# Design review: a nanobody against a STAS/SEC14 domain

The target is a STAS/SEC14 domain-containing protein from Cytophagales.

Target sequence: MKIFESKYKSVAYQEDLSLMITRWNPDSIELDESTFKTQIKAWLSEVKRLKPSCLLIDTTHFKFIIEPTVQDWFDQEVFSAYSKAGVQKKAFLMSQDVFTQVALQQHTDEVTNQTFEVAFFSTEEEALGWLKK

Starting nanobody, numbered sequentially along the chain: QVQLQESGGGLVQAGGSLRLSCAASGTTFGISRMGWYRQAPGKERELVAGIFRSGSTEYADSVKGRFTISRDNAKNTVYLQMNSLKPEDTAVYYCAVTQRLEKSPLASLQYWGQGTQVTVSS

Co-folded model of the target and the binder:
């Protein structure tokens, strides 16, 4: 079940659901750029190995402030890995405060021709329910 | 929130060139990746080329050396220069854009254009 754990996050895999669960810890506030990249590379190695159909990413306690160049690196690395692994659904779990602001940003005009779906939730129960559809 | 307008498609003879462009408008802050996908009749949609805000690029093997992607970050516009076109390049070409979320930097959304037809006659 649990794949690995560090000071900053834990990763688990549920084989029967093809679901990889990533939970960021409050200690993520202590990250720096180098350590963040190491954590992401290790996580992406598991995505590549396990080829999960579904991701649950719990960012409720994610505290690291990402500089723009690191953000660009992250976007590039993660996009490539999801595409290669065949990820179909990504659920992001976030605090109610953040979810409210994301919902305001997420206005309509969704495109139906996507290679994968993304959704945002403030409760794990709702996120898991969506992933099982 | 993000509207995408593709242009530059059309009919061209084999060996010819076309330049596609895609302009993003609306709420365009946080656009990180822009790119092109294509779908031929009866086939799955496939990546053609992508370019990140950093300038890093990716290409499908079938188009390497013939297609060049570029972007103008000030205009939120991505371009695809297609040279040495072949009949097998015939497809609907879709612009795709990734936008990061302001308050959740690990999350992003993808937006897709309506598509532009490229037809390469032999």
């Amino acid at each position: 079940m649990k794949i690995f754990e560090s000071k900053y996050k834990s990763v688990a895999y549920q084989e029967d659901l093809s679901l990889m669960i990533t939970r960021w810890n409050p200690d993520s506030i202590e990250l720096d750029e180098s350590t963040f990249k190491t954590q992401i590379k290790a996580w992406l190695s598991e995505v590549k190995r396990l080829k999960p159909s579904c991701l649950l990413i719990d960012t409720t306690h994610f505290k690291f402030i990402i500089e723009p160049t690191v953000q660009d690196w992250f976007d590039q690395e993660v996009f490539s890995a999801y595409s290669k692994a065949g990820v179909q659904k990504k659920a992001f779990l976030m605090s109610q405060d953040v979810f409210t602001q994301v919902a305001l940003q997420q206005h309509t005009d969704e495109v139906t021709n996507q290679t994968f779906e993304v959704a945002f939730f403030s409760t794990e129960e709702e996120a898991l329910g969506w992933l099982k559809k | 929130q993000v509207q995408l307008q593709e242009s530059g498609g059309g009919l061209v003879q084999a060996g010819g060139s076309l330049r596609l462009s895609c302009a993003a408008s609306g709420t365009t802050f946080g656009i990180s990746r822009m790119g092109w996908y294509r779908q031929a009749p009866g086939k799955e949609r496939e990546l053609v080329a992508g370019i990140f805000r950093s300038g890093s690029t990716e290409y499908a093997d079938s188009v390497k050396g013939r297609f060049t992607i570029s972007r103008d970050n000030a205009k939120n516009t991505v371009y695809l220069q297609m040279n040495s076109l072949k009949p097998e390049d015939t497809a609907v070409y879709y612009c795709a854009v990734t936008q990061r979320l302001e308050k959740s930097p690990l999350a992003s959304l993808q937006y897709w254009g309506q598509g532009t037809q490229v037809t390469v006659s032999s």

Every structure and outcome here is a model's prediction about the interface, not a laboratory measurement.

## The target's Asp75–Phe79 helix and the binder's CDR3

Candidate 1 makes the binder mutations Arg33→Met in CDR1 and Glu58→Ile in CDR2. Arg33 rests against target Phe79, which Glu58 only grazes. The pair scores below the starting sequence, which remains the working design. The model cannot place the variant reliably, so neither mutation can be singled out.

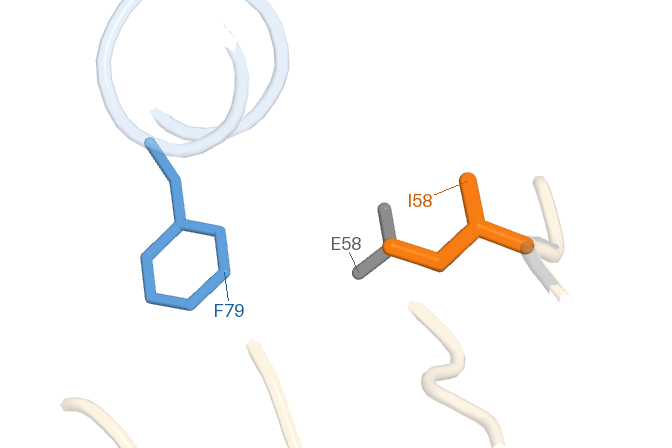
Glu58→Ile near target Phe79, with the variant overlaid on the earlier pose, the old side chain gray, the new one orange and the target blue. Dashes in these pictures mark polar contacts in a single prediction; only those that persist from model to model count as bonds in the text.

Candidate 2 combines Arg33→Tyr, at the contact with target Phe79, and Pro105→Asp in CDR3, where proline lies against target Ile66. This is expected to reduce affinity. No dependable pose emerges, though a charge beside a hydrophobic residue could plausibly be costly.

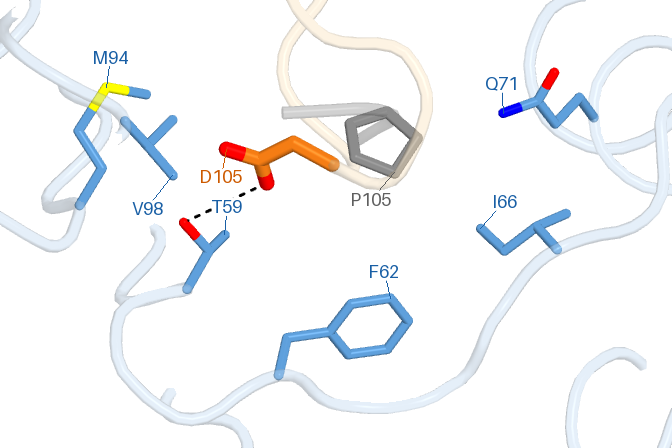
Pro105→Asp among target residues including Phe62, Ile66 and Gln71.

Candidate 3 carries Ser32→Arg, Arg100→Asn and Leu109→Asn. Ser32 hydrogen-bonds to target Asp75, Arg100 touches target Gln71 and forms salt bridges with Asp72 and Asp75, and Leu109 meets target Phe120. The set is predicted to destabilize the complex. Its placement is uncertain, but small, neutral asparagines probably replace neither the charge pairing nor the nonpolar contact.

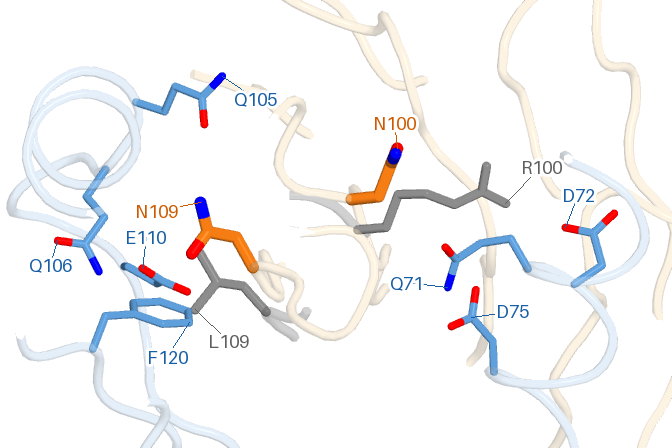
Leu109→Asn and Arg100→Asn, with target residues including Asp72, Asp75 and Phe120.

Candidate 4 brings together Ser32→Arg, Glu58→Ile and Glu102→Gln. Ser32 bonds to target Asp75, Glu58 skims target Phe79, and Glu102 has no consistent partner. It scores above the starting sequence and becomes the working design.

Arg32 now lies against target Asp75, and Ile58 against target Phe79. Binder Arg33 gains a salt bridge to Asp75 as Arg100 loses its own, and binder Ser54 gains a hydrogen bond to target Gln76. Shedding negative charge may suit this acidic helix, and isoleucine may suit the aromatic ring, but their shares cannot be separated.

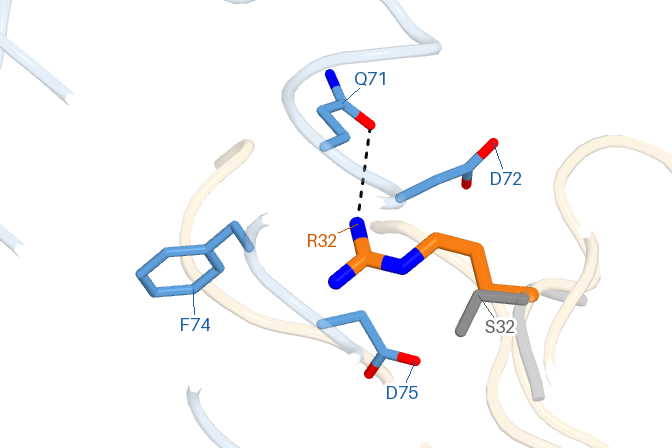
Ser32→Arg beside target Gln71, Asp72, Phe74 and Asp75.

## Contacts around target Phe79 and Phe120

Candidate 5 introduces Arg33→Met, Leu109→Ile and Gln110→Asn. Arg33 pairs with target Asp75 and covers Phe79, Leu109 contacts target Gln105 and Phe120, and Gln110 makes no lasting contact. Predicted affinity falls sharply, and no trustworthy pose remains. The Arg33 salt bridge may matter in this particular background.

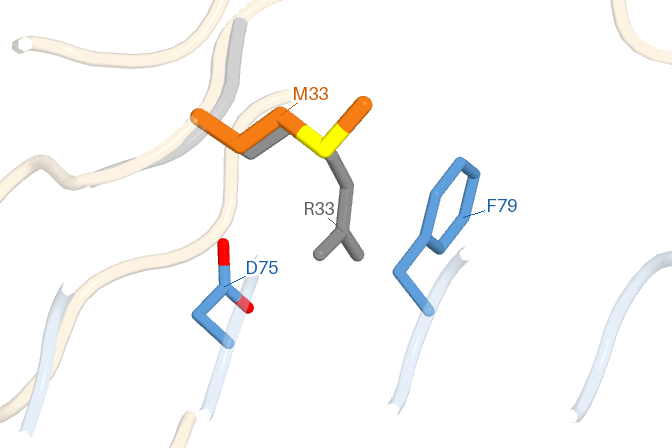
Arg33→Met, overlaid on the earlier pose, with target Asp75 and Phe79.

Candidate 6 pairs Arg33→Met, at the same contacts, with Ser108→Gly, where serine brushes target Val118 and Phe120. It scores far below the working design and cannot be positioned with confidence. The shared mutation suggests that methionine is a poor trade with the present neighbors, although glycine could also loosen CDR3.

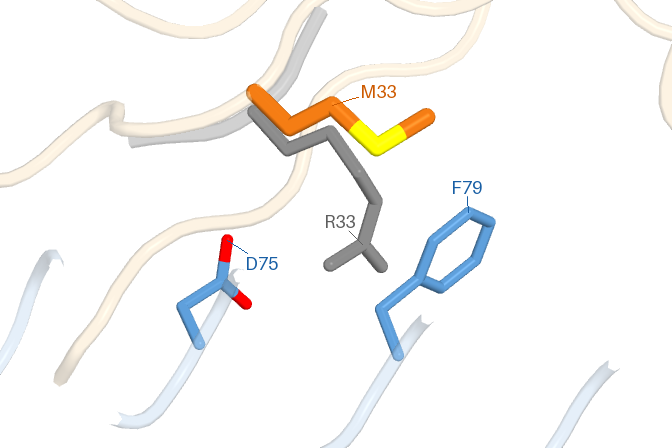
Target Asp75 and Phe79 beside Arg33→Met, with this variant superimposed on the earlier pose.

## CDR2 and the target's hydrophobic pocket

Candidate 7 makes Arg53→Lys and Leu106→Asp. Arg53 forms a salt bridge with target Asp72, while Leu106 sits among target Trp24, Phe36, Thr59, Phe62 and Phe74. The mutations are predicted to destabilize the complex severely, and the pose is unresolved. Lysine keeps the positive charge, so the likelier cause is a carboxylate in a largely aromatic pocket.

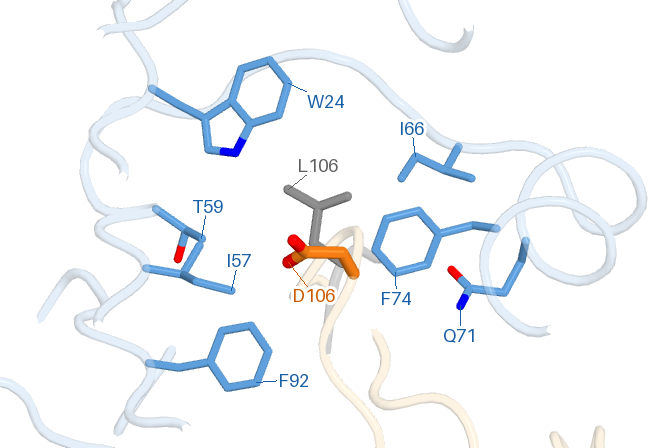
Leu106→Asp with target residues including Trp24, Thr59, Phe74 and Phe92.

In candidate 8, Phe52→Ser accompanies Leu109→Ile. Phe52 lies across target Gln76 and Phe79, and Leu109 against target Gln105 and Phe120. A large reduction in affinity is expected. The new contacts are unclear, but serine would leave much of the ring's space unfilled.

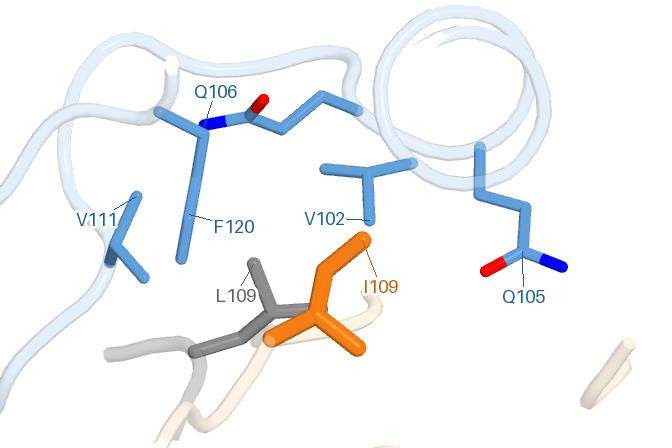
Leu109→Ile near target Val102, Gln105, Gln106, Val111 and Phe120.

Candidate 9 couples Phe52→Ser with Arg100→His, changing the ring on target Gln76 and Phe79 and the arginine on target Gln71. It scores far below the working design, without a credible pose. Its overlap with candidate 8 points toward Phe52, though histidine also lacks arginine's reach and dependable charge.

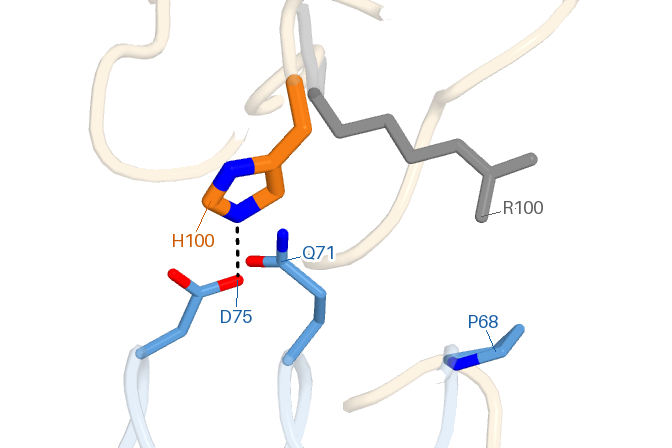
Arg100→His beside target Pro68, Gln71 and Asp75.

Candidate 10 consists of Ser54→Asn and Gln110→Asn. Ser54 hydrogen-bonds to target Gln76, whereas Gln110 has no regular partner. The complex is predicted to be much less stable, and its geometry is uncertain. Asparagine may not fit serine's bonding position, but the contacts do not readily explain so large a loss.

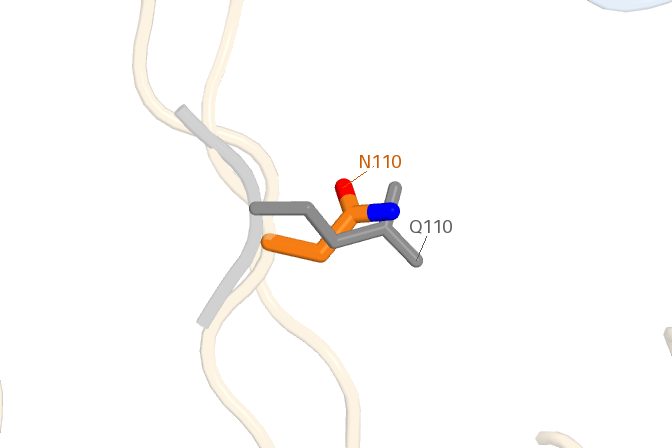
Gln110→Asn, with no target residue near enough to draw.

## CDR1 and CDR3 along the target helices

Candidate 11 changes CDR3 through Leu101→Arg, Ser104→Arg and Tyr111→Phe. Leu101 nestles against target Val102 and Phe120, Ser104 lightly touches target Thr59, Met94 and Val98, and Tyr111 has no persistent contact. These mutations are expected to reduce affinity greatly. The model settles on no clear arrangement, perhaps because bulky, charged arginines fit poorly against this mostly nonpolar surface.

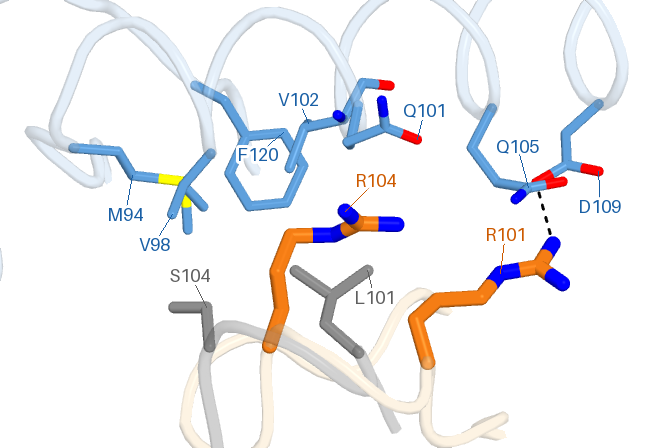
Ser104→Arg and Leu101→Arg with target residues including Met94, Val98, Val102 and Phe120.

Candidate 12 makes Arg32→Lys, at the contact with target Asp75, and Leu101→Pro, at the contact with target Val102 and Phe120. It scores far below the working design and lacks a reliable pose. Proline would shrink the hydrophobic contact and constrain the backbone; together with candidate 11, this suggests that Leu101 matters.

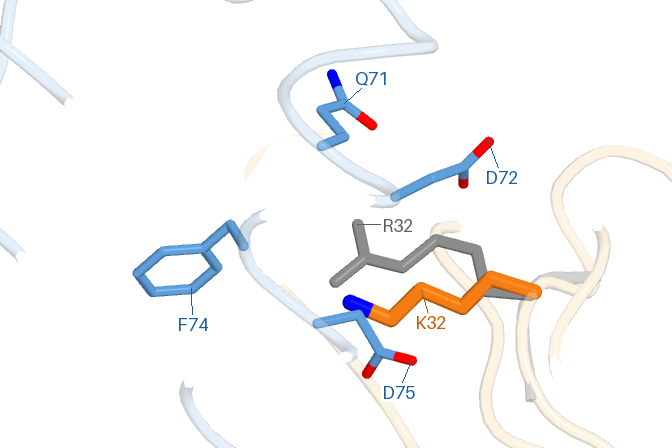
Arg32→Lys, overlaid on the earlier pose, with target Gln71, Asp72, Phe74 and Asp75.

Candidate 13 combines Arg32→Phe, Arg33→Gly and Lys103→Phe. Arg32 touches target Asp75, Arg33 pairs with that aspartate and rests on target Phe79, and Lys103 lies along target Val98 and Gln101. The combination is expected to enhance affinity and becomes the working design.

The pose shifts. Phe32 spreads over target Asp72, Asp75 and Gln76, Gly33 scarcely reaches target Phe79, and Phe103 meets target Gln101. Binder Tyr37 gains hydrogen bonds to the target backbone at Phe79, Ser80 and Tyr82, while Arg53 loses its packing against target Asp72 and Ser54 its bond to target Gln76. Broader packing and the room left by glycine may allow the new fit. CDR1 apparently does not require either arginine.

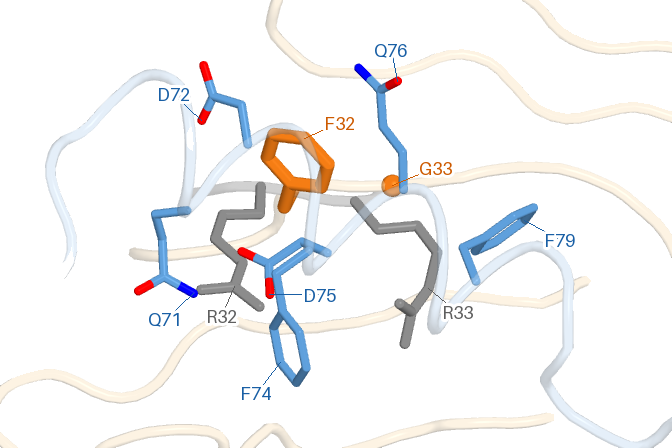
Arg32→Phe and Arg33→Gly with target residues including Asp72, Asp75, Gln76 and Phe79.

Candidate 14 carries Arg100→Tyr and Ser104→Gly. In the shifted pose, Arg100 contacts target Gln71 and forms salt bridges with Asp72 and Asp75, while Ser104 grazes target Met94, Val98 and Val102. Strong destabilization is predicted, with no convincing placement. Losing the charge pairing is a likely cause, though added loop flexibility may contribute.

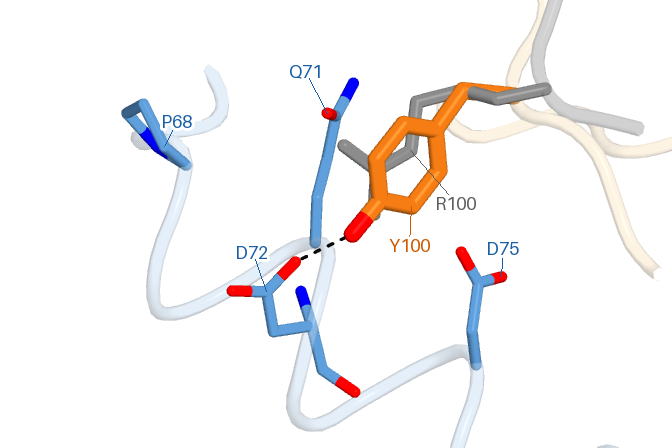
Arg100→Tyr near target Pro68, Gln71, Asp72 and Asp75.

Candidate 15 makes Gly33→Met and Leu109→Ile. Gly33 only skims target Phe79, and Leu109 touches target Gln106, Val118 and Phe120. It scores above the working design, and both mutations are kept.

The pose moves again, with Met33 against target Phe79 and Ile109 against target Phe120. Binder Ser54 regains its bond to target Gln76, and Tyr37 loses its bonds to the target backbone. Methionine plausibly restores packing that glycine could not supply. Both residues also appear in lower-scoring candidates, so context seems important: here methionine replaces glycine beside Phe32 and costs no salt bridge.

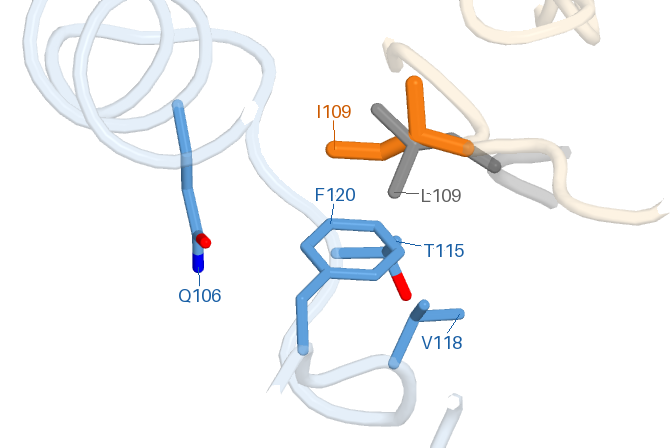
Leu109→Ile with target Gln106, Thr115, Val118 and Phe120.

## The whole interface

Candidate 15 is the best design overall, scoring far above the start with a moderately confident predicted interface. Its net mutations are Ser32→Phe, Arg33→Met, Glu58→Ile, Glu102→Gln, Lys103→Phe and Leu109→Ile.

Final sequence: QVQLQESGGGLVQAGGSLRLSCAASGTTFGIFMMGWYRQAPGKERELVAGIFRSGSTIYADSVKGRFTISRDNAKNTVYLQMNSLKPEDTAVYYCAVTQRLQFSPLASIQYWGQGTQVTVSS

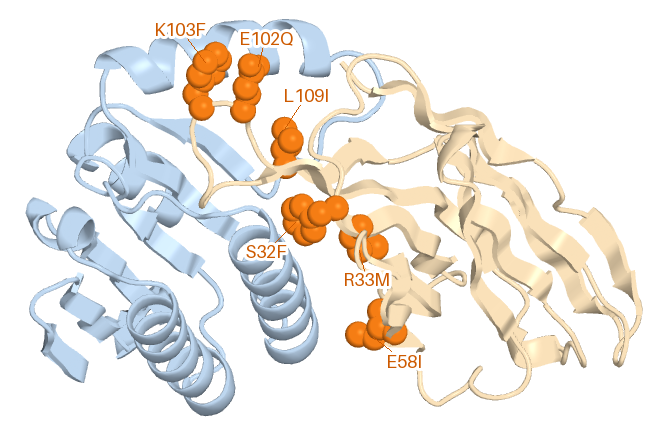
The final complex, with the target pale blue, the binder pale orange and side chains that differ from the start as orange spheres.

The predictions favor a hydrophobic CDR3 face: Leu106 in the target pocket lined by Trp24, Phe62 and Phe74, Ala107 on target Phe92, and Leu101 and Ile109 around target Phe120. Along the acidic helix, they favor positive charge at binder Arg100 and Arg53, a small hydrogen-bonding residue at 54, and an aromatic ring at 52. Binder Phe32, Met33 and Phe103 are favored together as packing residues.

No mutation is tested alone, so these preferences remain inferences. The predictions argue against charge at binder positions 101 and 104–106, proline at 101, shrinking Phe52 and replacing Arg100. They also suggest choosing position 33 together with its neighbors.